Reshaping a minibinder for a DUF393 protein

The target, a DUF393 domain-containing protein from Thermoleophilia: MATVIYDETCGFCRFSLALLLAREKRSKAPAAEGLHPLPLGSSAAVDLLADLSPEQQAASWHLVLDGTRFSAGAALGPALRLLPGGRIPAALFARFPRATERGYRWVADHRGALGRLVPARARSWADRVIAAHGGPQAPQ

The starting binder, 67 residues long: PDPDIERLLEIIRYIKRLLRREIRRMRNNPGPSPERAREIKEFMEIVAYFLEYLLILLEDFEREAEQ

Predicted structure:
């Protein structure tokens, strides 16, 4: 089981997560490796991130896969390897980890501005997709 | 189709084409600092592959949102 810990207060983050979840539905792999959304503010997420400071916890998304935790740019490869068509970009991210982290950091630093580009319809769709995968329904 | 999403897809496709053009230029003519050119080219390749996969993800969204 793969758990994705994400910032539930960020519209860009919710939309980005929903894109991954929707893509995972097209996977031919067994459902045992499905992505499960977990809000950063939940008690379960705090338990999974307990060795990190609150600043480190909030600094990025996190992936917990098979007892191993990945954060920020380092989580992109492992997450994409689980998705149809994701193995090639995942391998590229793994081959160039410093460039991947720099790119991730730029996106994360601008997530508020990027969120303003996400239309209301896309936000509503994202919330429905997250709820369908066992995540919370965001307030409208 | 949603006009705002279609505009976003067009912008992403345009950026991807620009990146692939620049990657080819740097491969063919790395300039006076080949190591720096290789590092920049590798970064551009990462971004181009990400944008290609992002287009696939956004097409998934567009298909599902139209239902």
């Amino acid at each position: 089981m793969a758990t994705v810990i994400y910032d539930e207060t960020c519209g860009f983050c919710r939309f980005s997560l929903a894109l991954l979840l929707a893509r995972e539905k097209r996977s031919k792999a067994p459902a045992a490796e499905g992505l499960h959304p977990l809000p950063l503010g939940s008690s379960a997420a705090v338990d999974l991130l307990a060795d990190l400071s609150p600043e480190q916890q909030a600094a990025s998304w996190h992936l917990v896969l098979d007892g191993t935790r990945f954060s920020a740019g380092a989580a992109l490869g492992p997450a994409l390897r689980l998705l149809p068509g994701g193995r090639i970009p995942a391998a590229l991210f793994a081959r160039f980890p410093r460039a991947t982290e720099r790119g991730y950091r730029w996106v994360a630093d601008h997530r508020g501005a990027l969120g303003r580009l996400v239309p209301a319809r896309a936000r509503s769709w994202a919330d429905r997709v997250i709820a369908a995968h066992g995540g919370p329904q965001a307030p409208q | 189709p949603d006009p705002d999403i279609e505009r976003l897809l067009e912008i992403i496709r345009y950026i991807k084409r620009l990146l692939r053009r620049e990657i080819r230029r740097m491969r063919n003519n790395p300039g006076p600092s080949p190591e720096r050119a290789r590092e920049i080219k590798e970064f551009m390749e990462i971004v181009a592959y990400f944008l290609e996969y992002l287009l696939i993800l956004l097409e998934d969204f567009e298909r599902e949102a139209e239902q």

The binder lays its second helix along a mostly helical site. The target offers a greasy stretch around Leu92, Phe93 and Phe96, a loop at Pro84 to Gly86, and a patch formed by Phe15, Leu19 and Trp125, bordered by Arg23 and Arg26. All structures and binding effects here are computed, not measured.

Each mutant is compared with the parent, the best design so far. Substituted residues are the binder's, and their contact partners are the target's.

What does Glu45 to Asp do? The glutamate only grazes Leu92.

Prediction: Affinity is lower, and the mutant has no reliable pose. So faint a contact hardly explains this, though aspartate's poorer fit in helices may matter.

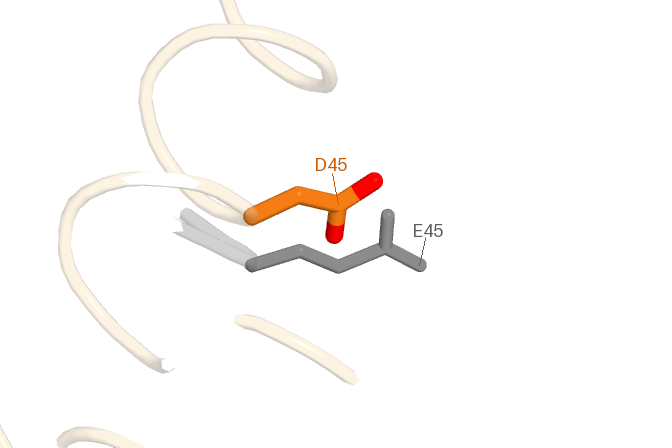
Glu45 to Asp, with the old side chain gray and the new one orange; target residues, blue in these close-ups, are too distant to appear here. Only one of the repeated predictions is pictured each time, with dashes for its possible hydrogen bonds; the text follows the consensus of the predictions, so the two can differ.

What about Leu57 to Ala, Leu58 to Val and Glu64 to Ala together? Both leucines touch Leu19, with Leu57 also against Arg23 and Leu58 against Phe15. Glu64 forms a salt bridge with Arg26 and a hydrogen bond to Trp125.

Prediction: The trio weakens binding and leaves the pose uncertain. It removes both hydrophobic surface and a charge partner, and either could be responsible.

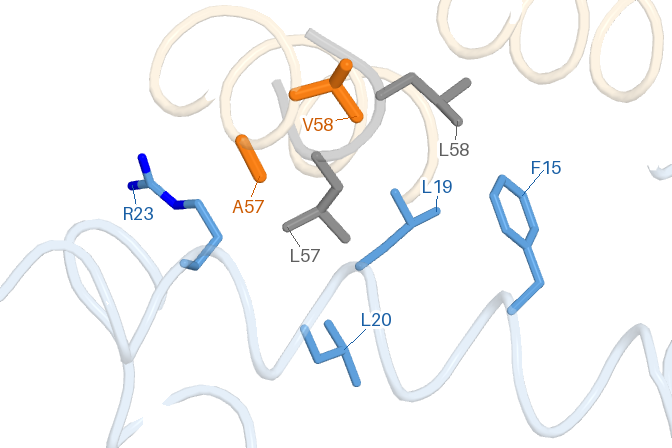
Leu57 to Ala and Leu58 to Val, beside target Phe15, Leu19, Leu20 and Arg23.

How do Phe50 to Tyr, Ala65 to Asp and Glu66 to Ser fare? Phe50 rests on Phe93, Ala65 brushes Arg121 and Trp125, and Glu66 has no stable partner.

Prediction: Binding is weaker, with no dependable pose. Polar groups may be unwelcome beside Phe93 or Trp125, but the effects cannot be separated.

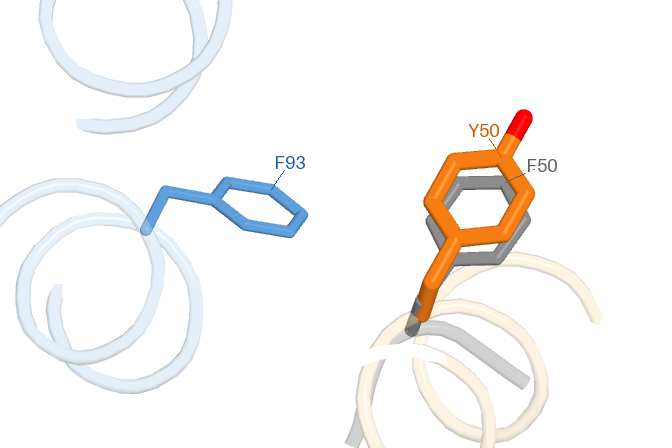
Phe50 to Tyr, beside target Phe93.

What happens with Ala65 to Met alone? The alanine is just within reach of Arg121 and Trp125.

Prediction: Affinity rises, and this mutant becomes the parent. Met65 packs against both residues, probably because its long, flexible side chain can cover the tryptophan ring and the arginine's hydrocarbon stem. The gain comes despite Ile46 leaving Leu92 and Glu64 losing its bridge to Arg26.

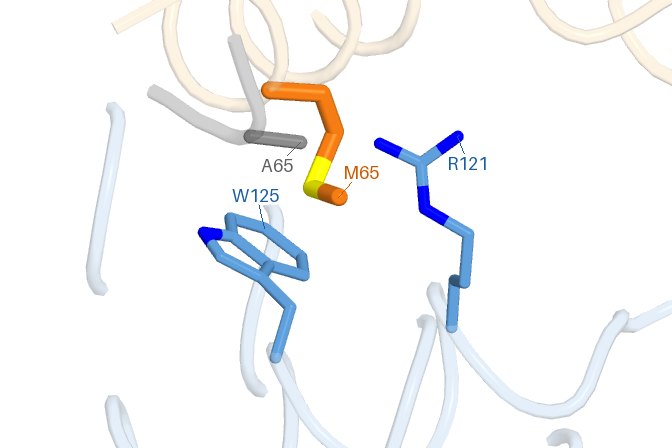
Ala65 to Met, beside target Arg121 and Trp125.

And Phe61 to Tyr? This ring sits against Phe15, Ala122 and Trp125.

Prediction: The substitution strengthens binding and is carried forward. Tyr61 keeps the same partners, while Arg63 now leans on Arg26. No hydrogen bond appears for the hydroxyl, so the contacts leave the gain largely unexplained.

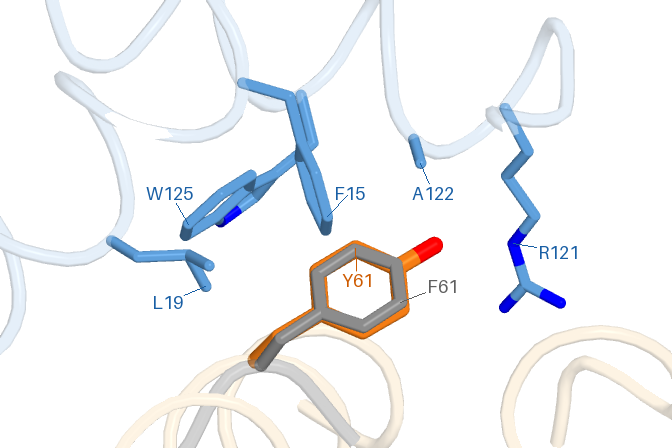
Phe61 to Tyr, among target Phe15, Leu19, Arg121, Ala122 and Trp125.

What comes of Asp2 to Lys with Leu58 to Ala? Asp2, in the opening loop, skims Pro119 and Arg121, while Leu58 rests on Phe15.

Prediction: Affinity falls sharply, and the binder has no well-defined placement. Alanine probably leaves Phe15 poorly covered, and lysine may also repel Arg121.

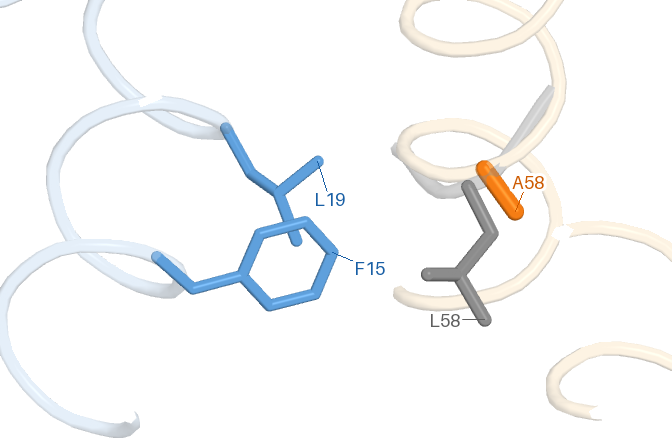
Leu58 to Ala, beside target Phe15 and Leu19.

What does Asp2 to Met do by itself? Again, the aspartate lies at the fringe of Pro119 and Arg121.

Prediction: Binding is about the same, so the parent stays. Met2 finds no lasting partner, and Ile56 loses touch with Arg23. The negative charge at position 2 seems dispensable.

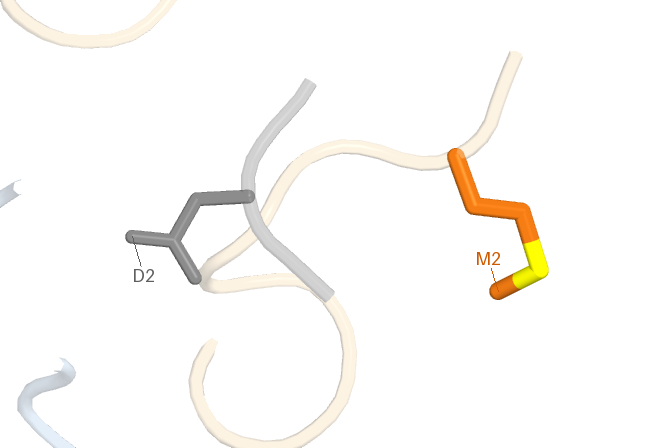
Asp2 to Met, with the old binder overlaid on the new pose and no target residue near enough to draw.

What if Glu42 to Phe, Asp60 to Tyr and Tyr61 to Val come together? Glu42 lies on Phe96, Asp60 bridges Arg23 and Arg26, and Tyr61 meets Phe15, Ala122 and Trp125.

Prediction: Binding is much weaker, without a trustworthy pose. Tyrosine cannot replace the aspartate's salt bridges, and valine is short and poorly suited to a helix. Both are plausible causes, and Phe42 may contribute too.

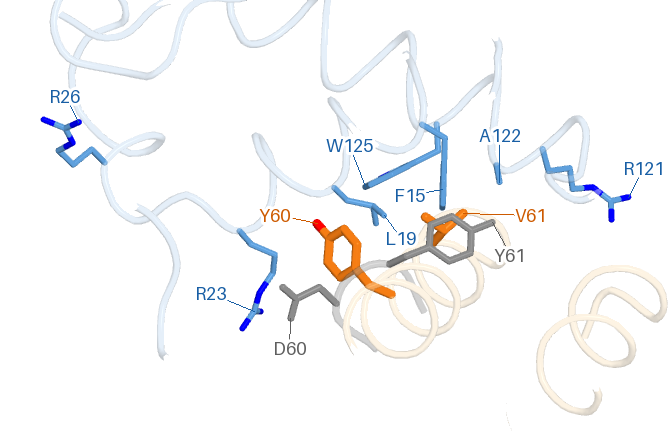
Tyr61 to Val and Asp60 to Tyr, near target Phe15, Arg23, Arg26 and Trp125.

How about Tyr61 to Trp? The tyrosine occupies the space between Phe15, Ala122 and Trp125.

Prediction: This single substitution greatly lowers affinity and leaves the pose unresolved. The double ring is probably too bulky for a space that accepts phenylalanine or tyrosine.

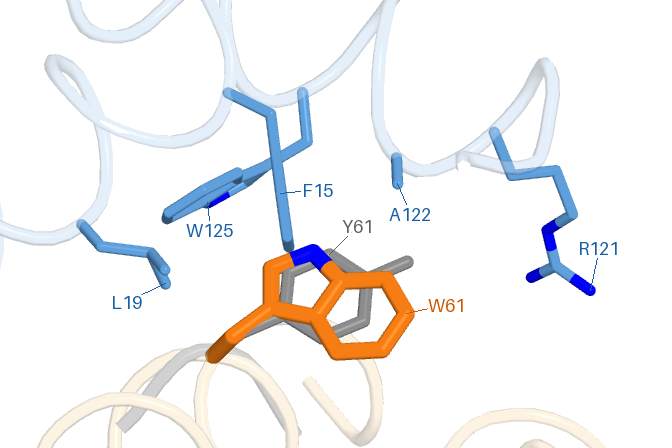
Tyr61 to Trp, among target Phe15, Leu19, Arg121, Ala122 and Trp125.

What follows from Asp2 to Phe, Ile5 to Phe and Arg63 to Tyr? Asp2 brushes Pro119 and Arg121, Ile5 in the first helix touches Pro119, and Arg63 lies against the like-charged Arg26.

Prediction: Affinity is essentially unchanged, and the parent remains. Phe2 picks up Leu117, Phe5 has no consistent contact, and Tyr63 scarcely reaches Arg26. Gains and losses may cancel.

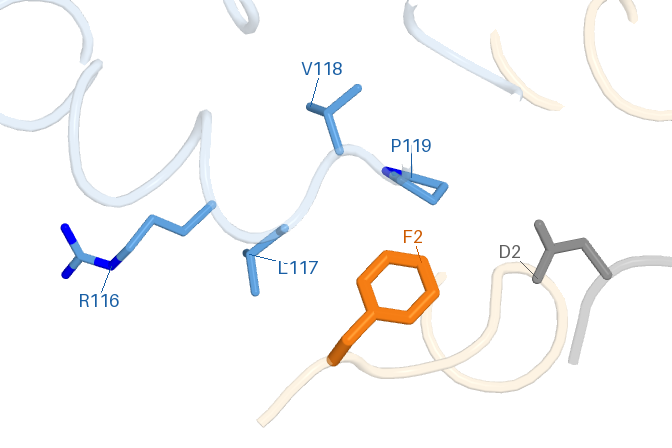
Asp2 to Phe beside target Arg116 to Pro119, with the old binder overlaid on the new pose.

What about Ile46 to Thr with Tyr61 to Phe? Ile46 touches Phe96, and Tyr61 contacts Phe15, Ala122 and Trp125.

Prediction: The pair weakens binding. Thr46 meets Phe93 instead, Phe61 keeps the tyrosine's partners, and Ile56 comes off Arg23. Undoing the earlier gain at position 61 could account for this, so threonine's effect is unclear.

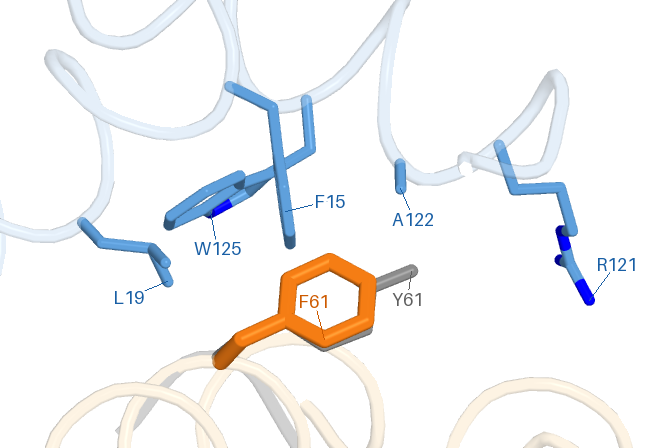
Tyr61 to Phe, among target Phe15, Leu19, Arg121, Ala122 and Trp125.

And Tyr49 to His with Tyr61 to Leu? Tyr49 covers Ile88 and Leu92, while Tyr61 again sits by Phe15, Ala122 and Trp125.

Prediction: Binding holds roughly level, and neither substitution is kept. His49 retains only Leu92, Leu61 retains Phe15 and Trp125, and Leu58 slips off Phe15. Position 61 apparently can do without a ring, although His49 could be offsetting a cost.

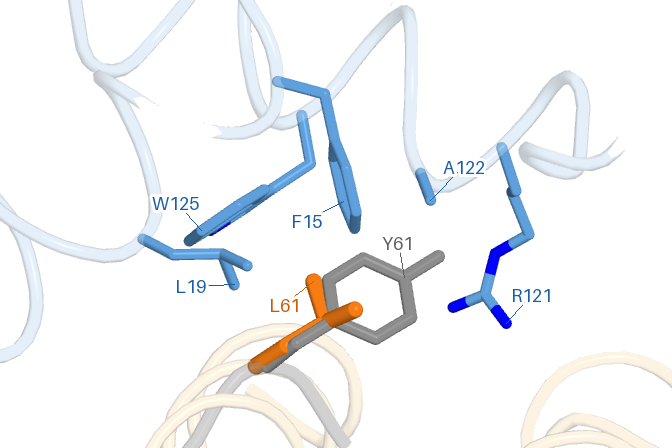
Tyr61 to Leu, among target Phe15, Leu19, Arg121, Ala122 and Trp125.

How do Leu58 to Phe and Glu64 to Met fare? Leu58 contacts Phe15, and Glu64 hydrogen-bonds to Trp125.

Prediction: Affinity drops. Phe58 reaches Leu19 as well as Phe15, and Met64 lies against Trp125, but the hydrogen bond is gone and Arg63 no longer packs on Arg26. The added hydrophobic contact may not repay the lost polar one, or the ring may crowd its neighbours.

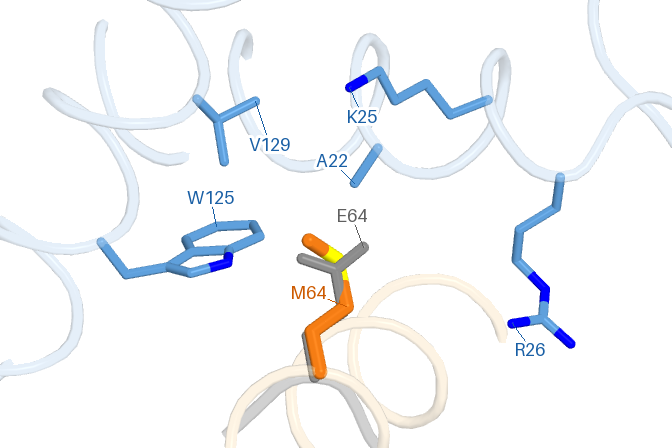
Glu64 to Met, near target Ala22, Lys25, Arg26, Trp125 and Val129.

What do Tyr49 to Ala and Arg63 to Glu do? Tyr49 lies over Ile88 and Leu92, and Arg63 presses its positive charge close to Arg26.

Prediction: Together they strengthen binding, giving a new parent. Glu63 forms a salt bridge with Arg26, and Glu64 regains its own. Ala49 only grazes Pro89 and Leu92. Turning repulsion into attraction is an appealing explanation, but the smaller residue at 49 may also help.

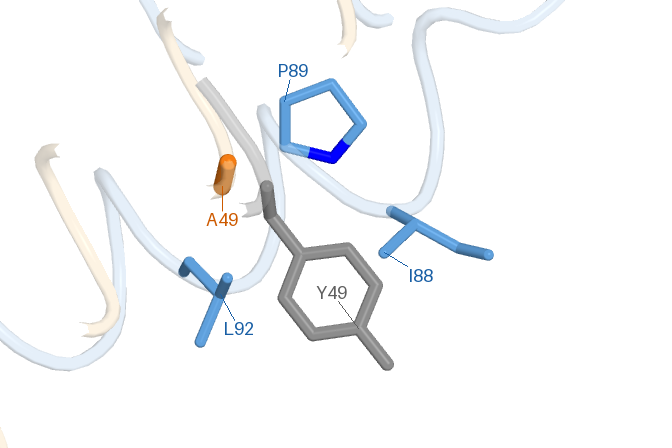
Tyr49 to Ala, beside target Ile88, Pro89 and Leu92.

What happens with Ile46 to Gly? In this parent, the isoleucine contacts Leu92, Phe93 and Phe96.

Prediction: Affinity is higher, and the glycine is kept. Gly46 hardly touches Leu92, but Phe43 now packs against Leu92 and Phe96, and Glu42 trades Phe96 for a salt bridge with Arg95. Glycine usually destabilizes a helix, yet here removing the side chain seems to let its neighbours settle more favorably.

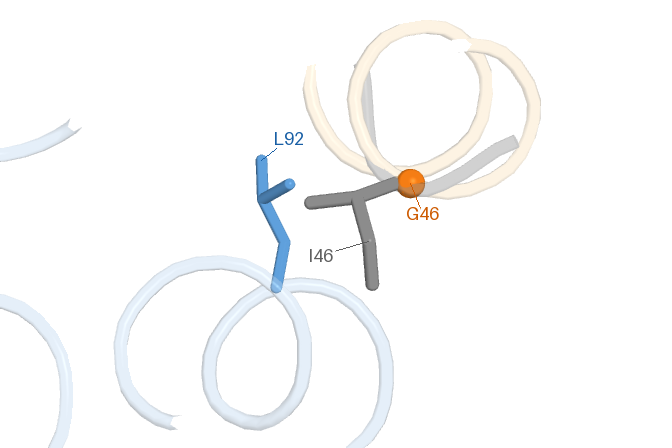
Ile46 to Gly beside target Leu92, with the old binder overlaid on the new pose.

How about Glu39 to Thr? The glutamate makes glancing contact with Arg95 and Phe96.

Prediction: There is little change in binding, so the parent stands. Thr39 does pack against Phe96, but that contact evidently adds little on balance.

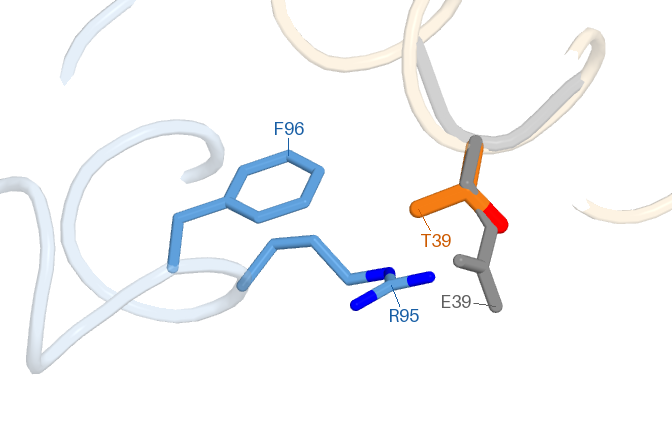
Glu39 to Thr, beside target Arg95 and Phe96.

What if Glu39 to Thr is joined by Phe50 to Leu and Glu64 to Asp? Glu39 skims Arg95 and Phe96, and Phe50 touches Pro89 and Phe93. Glu64 bridges Lys25 and Arg26, and both packs against and hydrogen-bonds to Trp125.

Prediction: Binding strengthens, and all three pass into the parent. Thr39 meets Phe96, Leu50 adds Leu92 to the old ring's partners, and Asp64 keeps everything but Lys25. Since Thr39 alone is neutral, the gain probably involves leucine's fit in the greasy stretch, the shorter acid, or both.

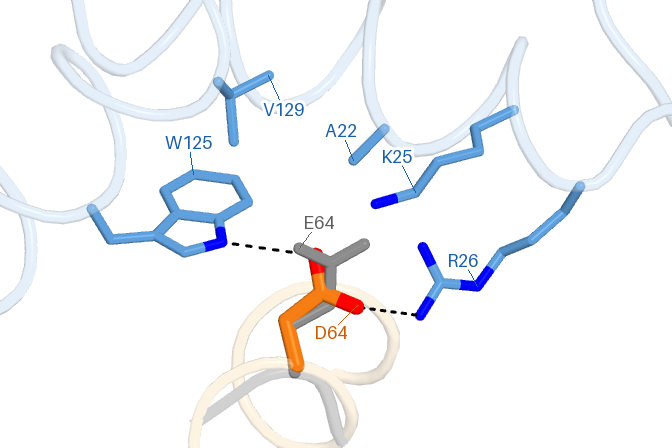
Glu64 to Asp, near target Ala22, Lys25, Arg26, Trp125 and Val129.

What comes of Tyr53 to Gln with Ile56 to Phe? Tyr53 nestles against Arg23, Leu80, Gly85, Gly86 and Pro89 and hydrogen-bonds to the Pro84 backbone. Ile56 touches Arg23.

Prediction: Affinity is lower. Gln53 keeps the hydrogen bond but packs only against Leu83, while Phe56 stays on Arg23. The likeliest cost is the loss of a flat ring lying on the glycine-rich surface.

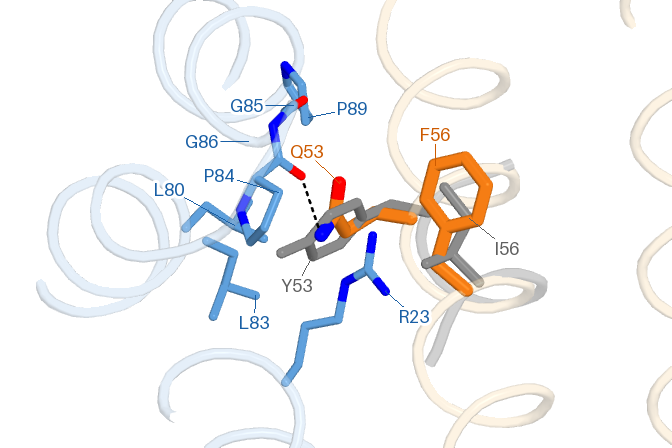
Tyr53 to Gln and Ile56 to Phe, near target Arg23, Leu80, Pro84, Gly85, Gly86 and Pro89.

And Gly31 to Asp? This loop glycine has no regular contact with the target.

Prediction: The substitution weakens binding, even though Asp2 gains a salt bridge with Arg121. Asp31 also stays clear of the target, so the contacts offer no explanation. The loop may need glycine's backbone freedom.

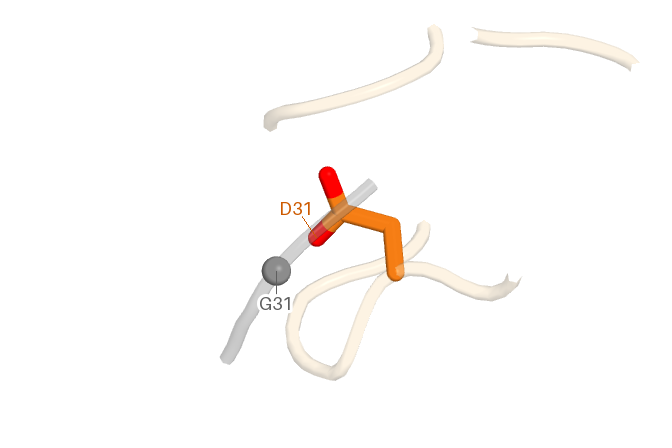
Gly31 to Asp, with no target residue near enough to draw.

The best design overall carries Glu39 to Thr, Ile46 to Gly, Tyr49 to Ala, Phe50 to Leu, Phe61 to Tyr, Arg63 to Glu, Glu64 to Asp and Ala65 to Met. Its interface is modelled with confidence, and its predicted affinity is far higher than the starting binder's.

Its sequence: PDPDIERLLEIIRYIKRLLRREIRRMRNNPGPSPERARTIKEFMEGVAALLEYLLILLEDYEEDMEQ

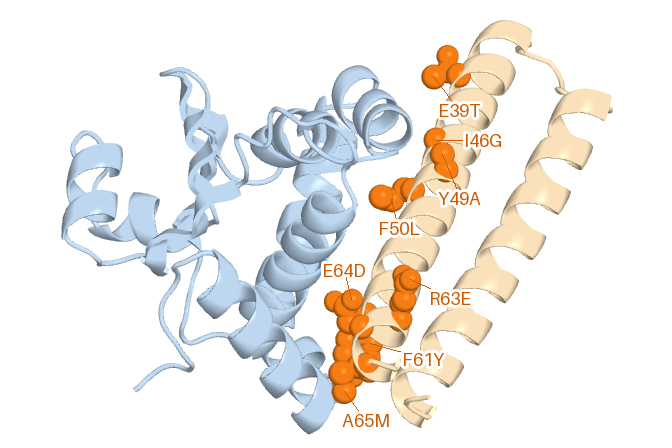
The final complex, with the target pale blue, the binder pale orange and side chains that differ from the start as orange spheres.

So what does this target want? Around its Phe15, Leu19 and Trp125, the predictions favor closely fitted hydrophobic side chains on the binder: leucines at 57 and 58, tyrosine at 61 and methionine at 65. Beside the target's Arg23 and Arg26 they favor acids at 60, 63 and 64, the last also hydrogen-bonding to Trp125.

Farther along, the favored design keeps the Tyr53 ring against the target's Pro84 to Gly86 loop. It covers the greasy stretch with Phe43 and Leu50, has very small residues at 46 and 49, and pairs Glu42 with the target's Arg95.

The predictions argue against tryptophan at 61 and aspartate at 31 or 45. Less certainly, since these changes come in combinations, they discourage shrinking the leucines at 57 and 58, removing the acids at 60 and 64, or giving up the ring at 53.